Interviewer: The target is a minor capsid protein, with this sequence: MQWKPIIVTVKQDSGEEDALGNPIYSKVDIDTFNGRFTEYNQTDFAMLGYDTYSDSRKLLIPNFNRELYDNVVSFTVEGKVYNVDMYKDLTKYGLFYITRYRK

The starting nanobody, numbered sequentially along its chain, is: QVQLQESGGGLVQAGGSLRLSCAASGSLSGWRLMGWYRQAPGKEREFVAGISSKGITVYADSVKGRFTISRDNAKNTVYLQMNSLKPEDTAVYYCAVTLLTPGRGGNLRYRMYDYWGQGTQVTVSS

The two are predicted to dock like this:
Amino acid sequence: MQWKPIIVTVKQDSGEEDALGNPIYSKVDIDTFNGRFTEYNQTDFAMLGYDTYSDSRKLLIPNFNRELYDNVVSFTVEGKVYNVDMYKDLTKYGLFYITRYRK
Amino acid sequence: QVQLQESGGGLVQAGGSLRLSCAASGSLSGWRLMGWYRQAPGKEREFVAGISSKGITVYADSVKGRFTISRDNAKNTVYLQMNSLKPEDTAVYYCAVTLLTPGRGGNLRYRMYDYWGQGTQVTVSS
């Protein structure tokens, strides 16, 4: 079991609006979570169509805050930033399908 | 929001065949994978076969060559043709579908939901 520190970047309503009345969002980092990677299985590949980028992974985070799911922007793990493609709420865990594009 | 109804289970002799059906009702917008799992007494539920929204099929090694999954998109129904049945195929077979829905606040990411049927018993006698 290889649990790693996770930085969760979330968007947060700043309480301000632009000139058209749209909310302005800011980004906040949360560093209280741990998580572990796991591999895509064959049903994941069938669902996703096998055309994912090379750094696609699943990330499992225990005790993820249910209110944060729709506001997650990215995860940082060991200095690498991953974008979130999709997530599943498993009640006691958050399961995230994430991708890192090479730069 | 999605209801799944399995049918076609029953008792069959080894070497025989059964065809399972799973009809979905409710909104299937965003569905990605639909298929079958099974659970024998005292064992963990295991994947059997699935078909993706793009038509990609996958099978557990234990059923490859014997089982065939297919889909009727117009009826939101998947079928599992089970041939050359063995006593070890005895289990409750559960239909499942995975949907992706847009997250709250826009389309920046998707939430996955799994929906399950109540199961249908398949018993293969020796």

Designer: All structures and changes in binding discussed here are computed predictions, not laboratory measurements.

Interviewer: What does R111Y do in the binder's CDR3?

Designer: It is predicted to be damaging. Arg111 lies against the target's Tyr87 and forms a salt bridge with its Asp89. Tyrosine keeps the packing but has no charge to pair with the aspartate, which may explain the cost.

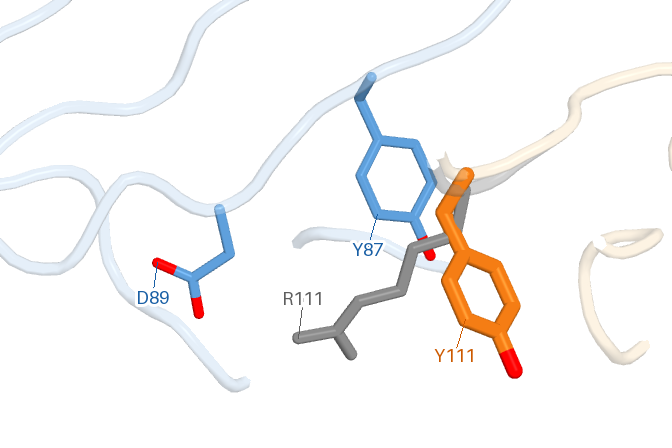
R111Y beside target Tyr87 and Asp89, with the old side chain gray, the new one orange and target residues blue. In every panel, a dashed line is a polar contact in that particular model; the text goes by what most predictions agree on, which may be fewer bonds.

Interviewer: And L33Y+M112Q, in CDR1 and CDR3?

Designer: The calculation strongly disfavors this mutant. Leu33 touches target Thr43 and Met47, while Met112 nestles among target Met47, Met86, Tyr87, Lys88 and Tyr97. Afterward, the binder cannot be placed reliably. Polar glutamine may suit that largely hydrophobic patch poorly, or tyrosine may be too bulky.

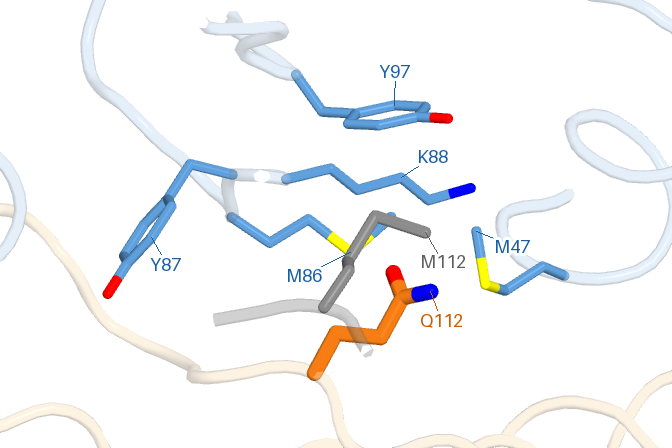
M112Q among target Met47, Met86, Tyr87, Lys88 and Tyr97.

Interviewer: How about V58K+Y110F?

Designer: That is predicted to be highly deleterious. Val58 in CDR2 rests on target Gln42 and Ala46, and Tyr110 pairs its backbone with those of target Asp85 and Tyr87. No dependable complex emerges, so I cannot separate lysine's added length and charge from the loss of tyrosine's hydroxyl.

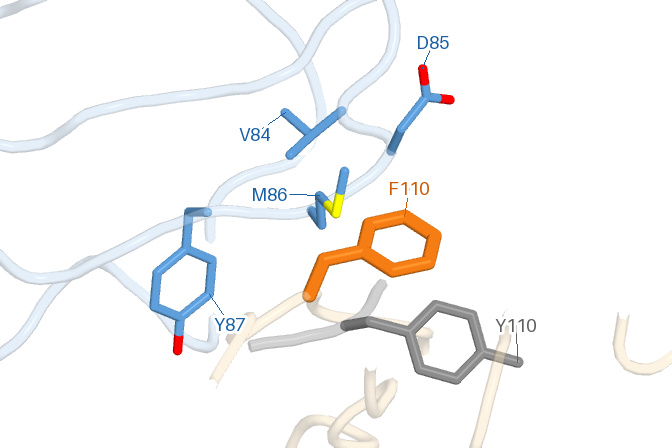
Y110F alongside target Val84, Asp85, Met86 and Tyr87.

Interviewer: What happens with S52Y in CDR2?

Designer: It is predicted to be severely damaging. Ser52 hydrogen-bonds to the backbone of target Ala46, and with tyrosine the docking becomes uncertain. A large ring probably lacks room so near the target's helix.

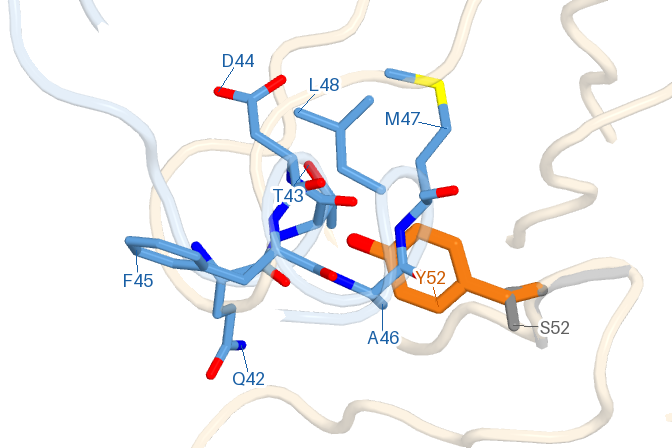
S52Y laid onto the earlier design's pose, beside target residues Gln42 through Leu48.

Interviewer: And S52T at the same position?

Designer: This swap is predicted to be advantageous, and the mutant becomes the working design. Thr52 packs against target Ala46 in place of the hydrogen bond. Its extra methyl may fit snugly there, although binder Ile56 eases away from Ala46 and binder Met112 from target Met47.

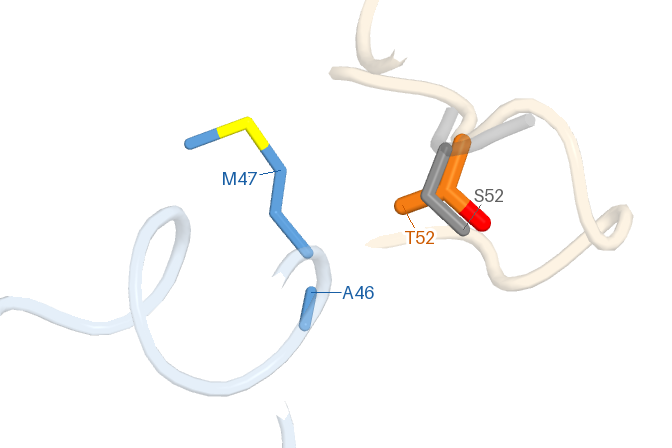
S52T next to target Ala46 and Met47.

Interviewer: Building on that, what about R32A+Y110L?

Designer: The pair is heavily disfavored by the calculation. Arg32 in CDR1 leans on target Met47, and Tyr110 supplies backbone pairing, but the mutant has no trustworthy placement. Losing either arginine's long side chain or the aromatic ring could be responsible.

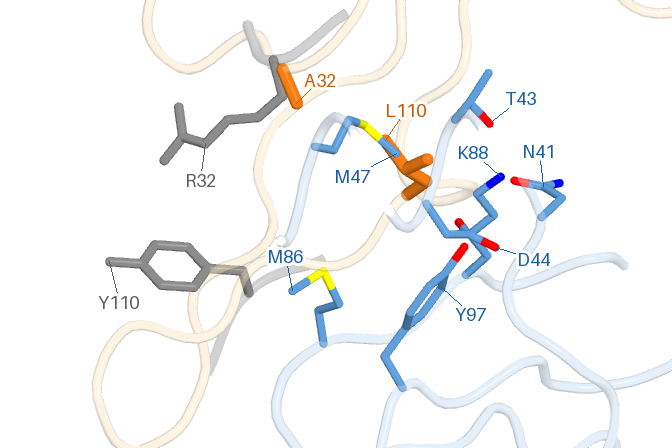
R32A+Y110L laid onto the earlier design's pose, with target residues including Thr43, Met47 and Met86.

Interviewer: How does R109I+Y110L fare?

Designer: It is predicted to be very damaging. In the working design, Arg109 hydrogen-bonds to the backbones of target Asp70 and Val72 and lies against Val72 and Val84. Neither new residue holds a lasting contact. Y110L recurs from the previous mutant, but neither pair isolates it.

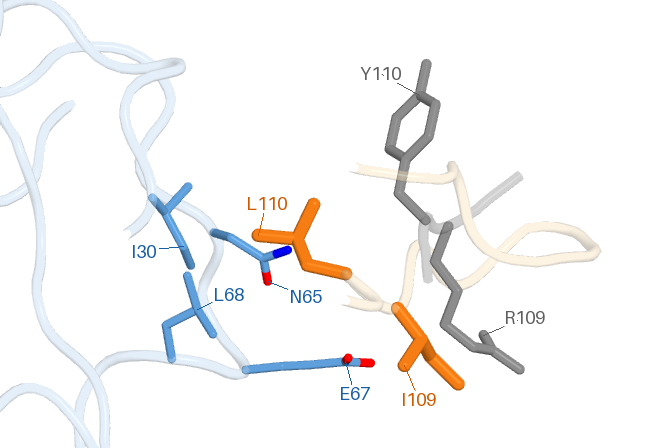
R109I+Y110L with the old binder laid onto the new pose, near target Ile30, Asn65, Glu67 and Leu68.

Interviewer: What of T98I+D114E, both in CDR3?

Designer: The calculation strongly disfavors it. Position 98 still touches target Met47, and Glu114 keeps the salt bridge to target Lys88 while adding packing. Elsewhere, binder Arg109 releases target Val72 and binder Leu108 meets target Tyr87. These modest changes do not explain so large a penalty.

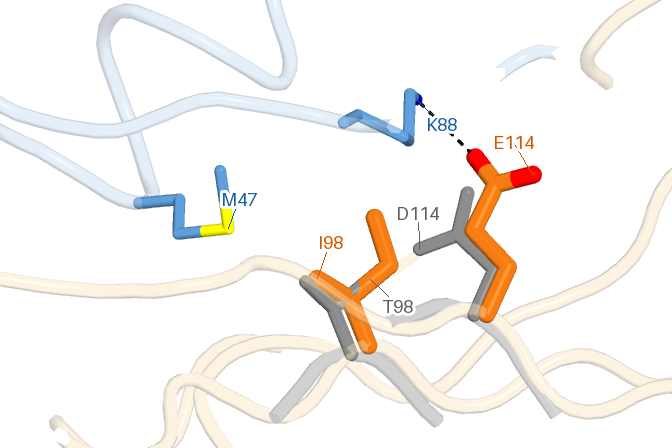
T98I+D114E with target Met47 and Lys88.

Interviewer: And G103S, in the same loop?

Designer: It is predicted to be neutral, so the working design keeps Gly103. Glycine only grazes target Asp70, and serine merely brushes Asp70 and Tyr87. Binder Gly105 gains a backbone hydrogen bond to target Lys11, and binder Arg109 reaches target Asp85, without net benefit.

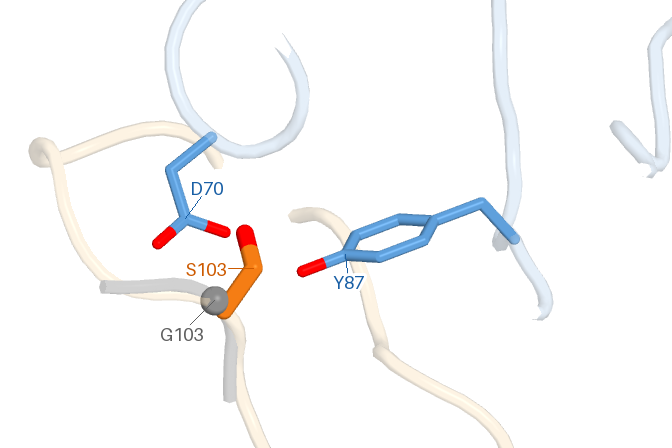
G103S near target Asp70 and Tyr87.

Interviewer: What does L33Y+R109F give?

Designer: A mutant predicted to be severely deleterious, with no well-defined binding arrangement. Phenylalanine cannot reproduce arginine's side-chain hydrogen bonds to the target backbone, and Tyr33 may crowd target Thr43 and Met47. Either could contribute.

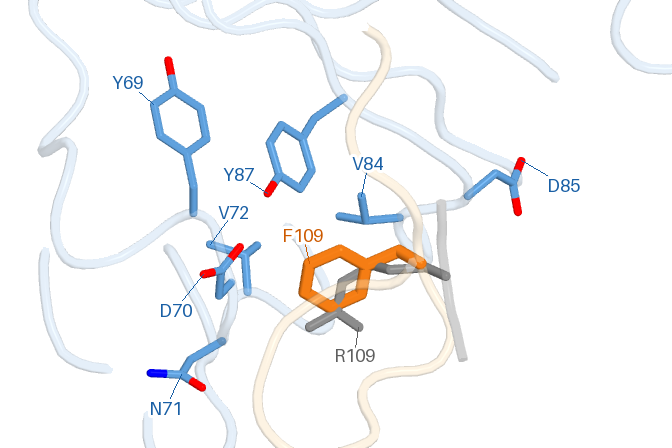
R109F with target residues including Asp70, Val72, Val84 and Tyr87.

Interviewer: What about Y110D alone?

Designer: It is disfavored by the calculation. Asp110 keeps the backbone pairing with target Tyr87 but loses that with Asp85, and binder Arg109 stops packing against target Val72. Aspartate is a poor strand former, so the side chain may matter by holding the backbone in shape.

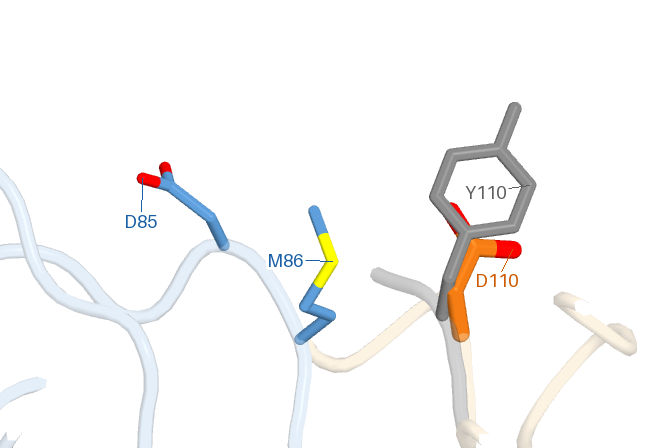
Y110D beside target Asp85 and Met86.

Interviewer: Back in CDR2, how does I56F+V58S do?

Designer: It is predicted to be highly damaging. Ile56 only skims target Ala46, while Val58 sits against target Gln42, and the mutant's position is unresolved. Both pairs that replace Val58 with something polar fare badly, which suggests, without proving, that its packing matters.

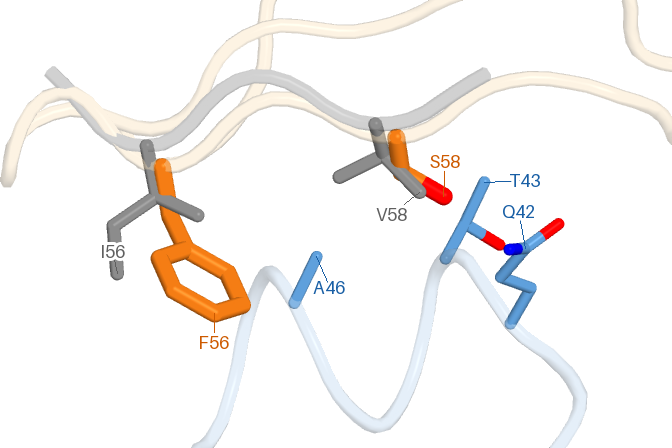
I56F+V58S near target Gln42, Thr43 and Ala46.

Interviewer: And K54R+R109I?

Designer: This pair is predicted to be beneficial, and both swaps join the working design. In CDR2, Lys54 has no persistent contact, whereas arginine lightly touches target Ala46, Met47 and Gly49. Ile109 gives up arginine's contacts to lie against target Tyr87, and binder Asn107 takes over hydrogen bonding to target Val72. A hydrophobic side chain plausibly suits that ring, but neither swap can be credited alone.

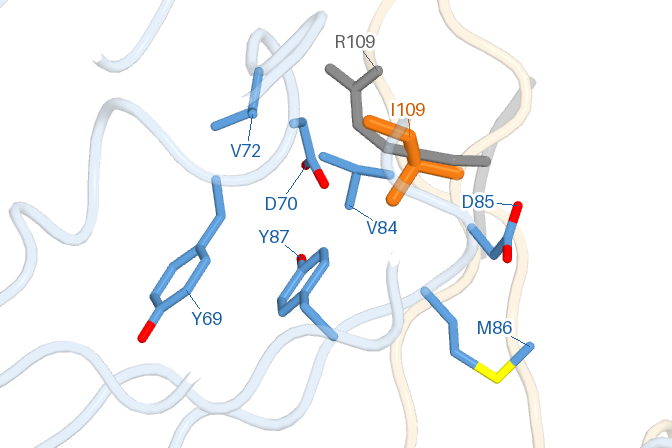
R109I with target residues including Asp70, Val72, Val84 and Tyr87.

Interviewer: What does Y110L do by itself on this background?

Designer: The calculation disfavors it sharply. The binder shifts, Leu110 loses the backbone pairing, and links to target Asp70, Val72 and Asp89 disappear. Tyrosine may support the whole loop's conformation, and this swap could account for the earlier pairs containing it.

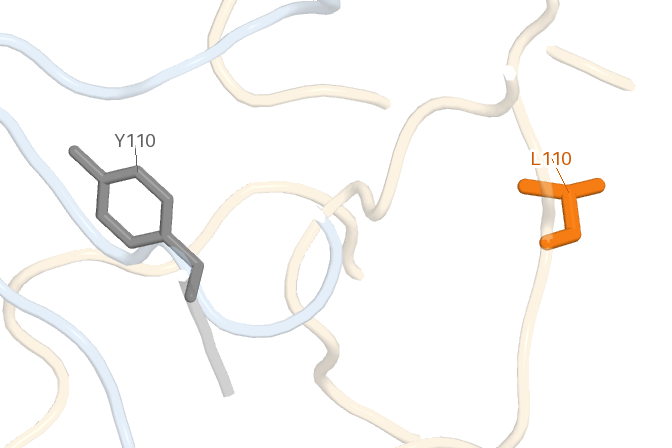
Y110L with the old binder laid onto the new pose and no target residue close enough to draw.

Interviewer: How about R111S?

Designer: It is predicted to be deleterious. Serine still touches target Tyr87 but cannot form the salt bridge with Asp89. That echoes the tyrosine mutant and suggests that arginine's charge is useful here.

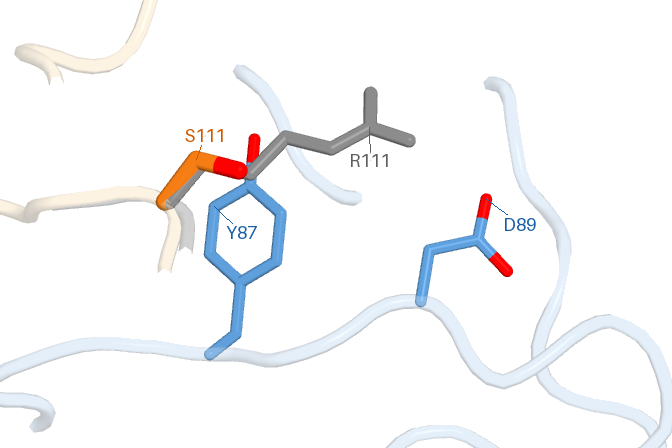
R111S beside target Tyr87 and Asp89.

Interviewer: And I56T?

Designer: It is predicted to be tolerated, with no real change, and is not carried forward. The faint contact with target Ala46 disappears, while binder Val58 picks up packing there. Position 56 seems to contribute little at this stage.

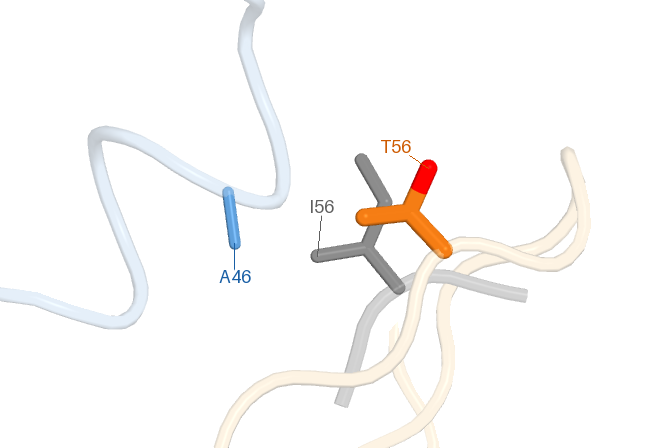
I56T near target Ala46.

Interviewer: What happens with G105E in CDR3?

Designer: That swap is predicted to be severely damaging. Gly105 sits at the edge of target Asp70 and Asn71. Glutamate finds no stable partner, and the binder moves, losing hydrogen bonds to target Gln42, Asp70 and Val72. The loop may need glycine's flexibility, or Asp70 may repel the new charge.

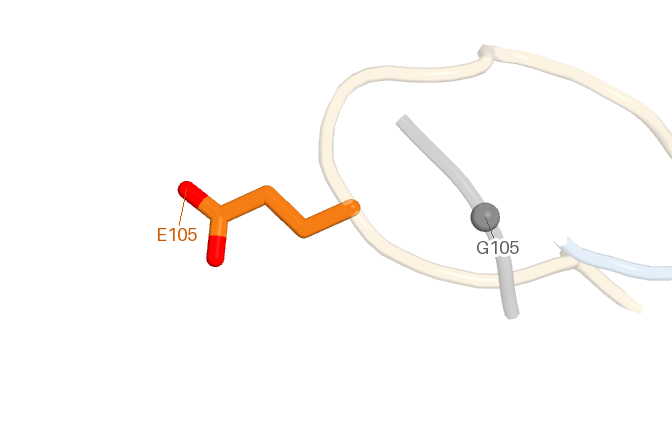
G105E with the old binder laid onto the new pose and no target residue within drawing distance.

Interviewer: What about G103S on the current working design?

Designer: Now the calculation favors it, and it is kept. Where glycine only grazes target Asp70, serine hydrogen-bonds to it. Binder Asn107 also settles against Asp70 and bonds to the backbones of target Tyr69 and Asp70. The gain comes despite binder Arg104 losing its backbone bond to Asp70 and binder Arg111 its salt bridge. Since this swap was neutral before K54R+R109I, that pair probably changes how the loop sits.

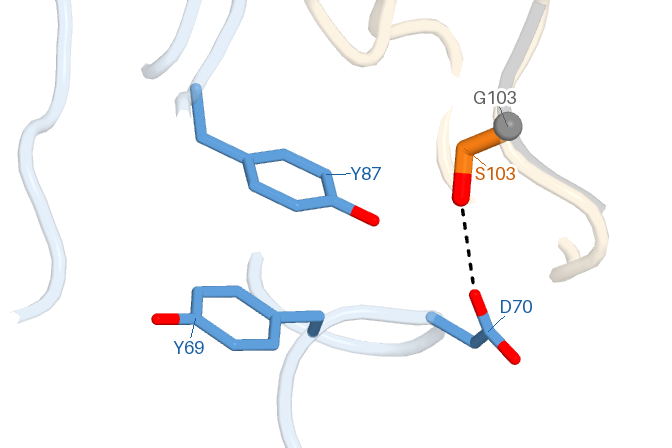
G103S with target Tyr69, Asp70 and Tyr87.

Interviewer: And T52N?

Designer: It is predicted to be strongly deleterious. Asparagine hardly reaches target Ala46, the binder shifts, and its Asn107 loses the new contacts with target Tyr69 and Asp70. Taken with serine, threonine and tyrosine, this suggests a site that needs a compact side chain.

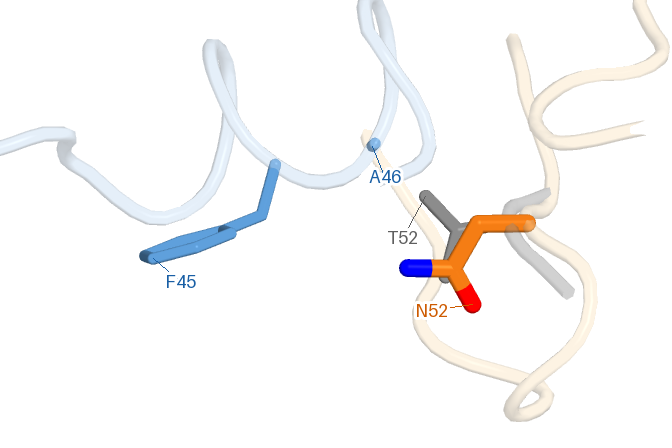
T52N with the old binder laid onto the new pose, beside target Phe45 and Ala46.

Interviewer: Which design comes out best overall?

Designer: The one carrying S52T+K54R+G103S+R109I, which the calculation strongly favors over the start and models with a confident interface. Its sequence is: QVQLQESGGGLVQAGGSLRLSCAASGSLSGWRLMGWYRQAPGKEREFVAGITSRGITVYADSVKGRFTISRDNAKNTVYLQMNSLKPEDTAVYYCAVTLLTPSRGGNLIYRMYDYWGQGTQVTVSS

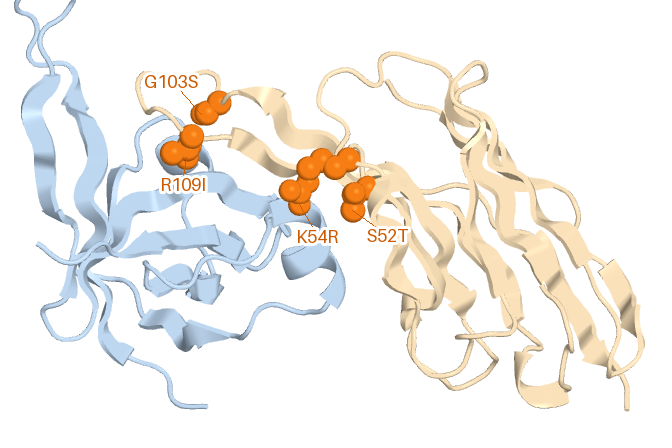
The whole final complex, with the target pale blue, the binder pale orange and side chains that differ from the start as orange spheres.

Interviewer: So what does this target want from a binder?

Designer: The predictions favor a CDR3 that runs along the target's strand, with Tyr110 pairing its backbone with target Asp85 and Tyr87, and Met112 pairing with Tyr87. Hydrophobic side chains accompany that pairing: Ile109 against target Val84 and Tyr87, Leu100 against target Met86, and Met112 against target Met86, Lys88 and Tyr97. Binder Asp114 pairs with target Lys88. Arginine is preferred at binder position 111, although its salt bridge is absent from the final model.

The target's loop around Asp70 suits small polar partners, Ser103 and Asn107, with Gly105 kept between them. The target's helix from Gln42 to Met47 suits close packing from the binder's compact Thr52 and Val58, along with Arg32, Leu33, Thr98 and framework Phe47.

In the binder, the predictions argue against tyrosine or asparagine at 52, glutamate at 105, and leucine or aspartate at 110. Warnings at 32, 33, 58, 98, 112 and 114 are less certain because they come only from paired swaps. A neutral swap can also be worth revisiting once its surroundings change.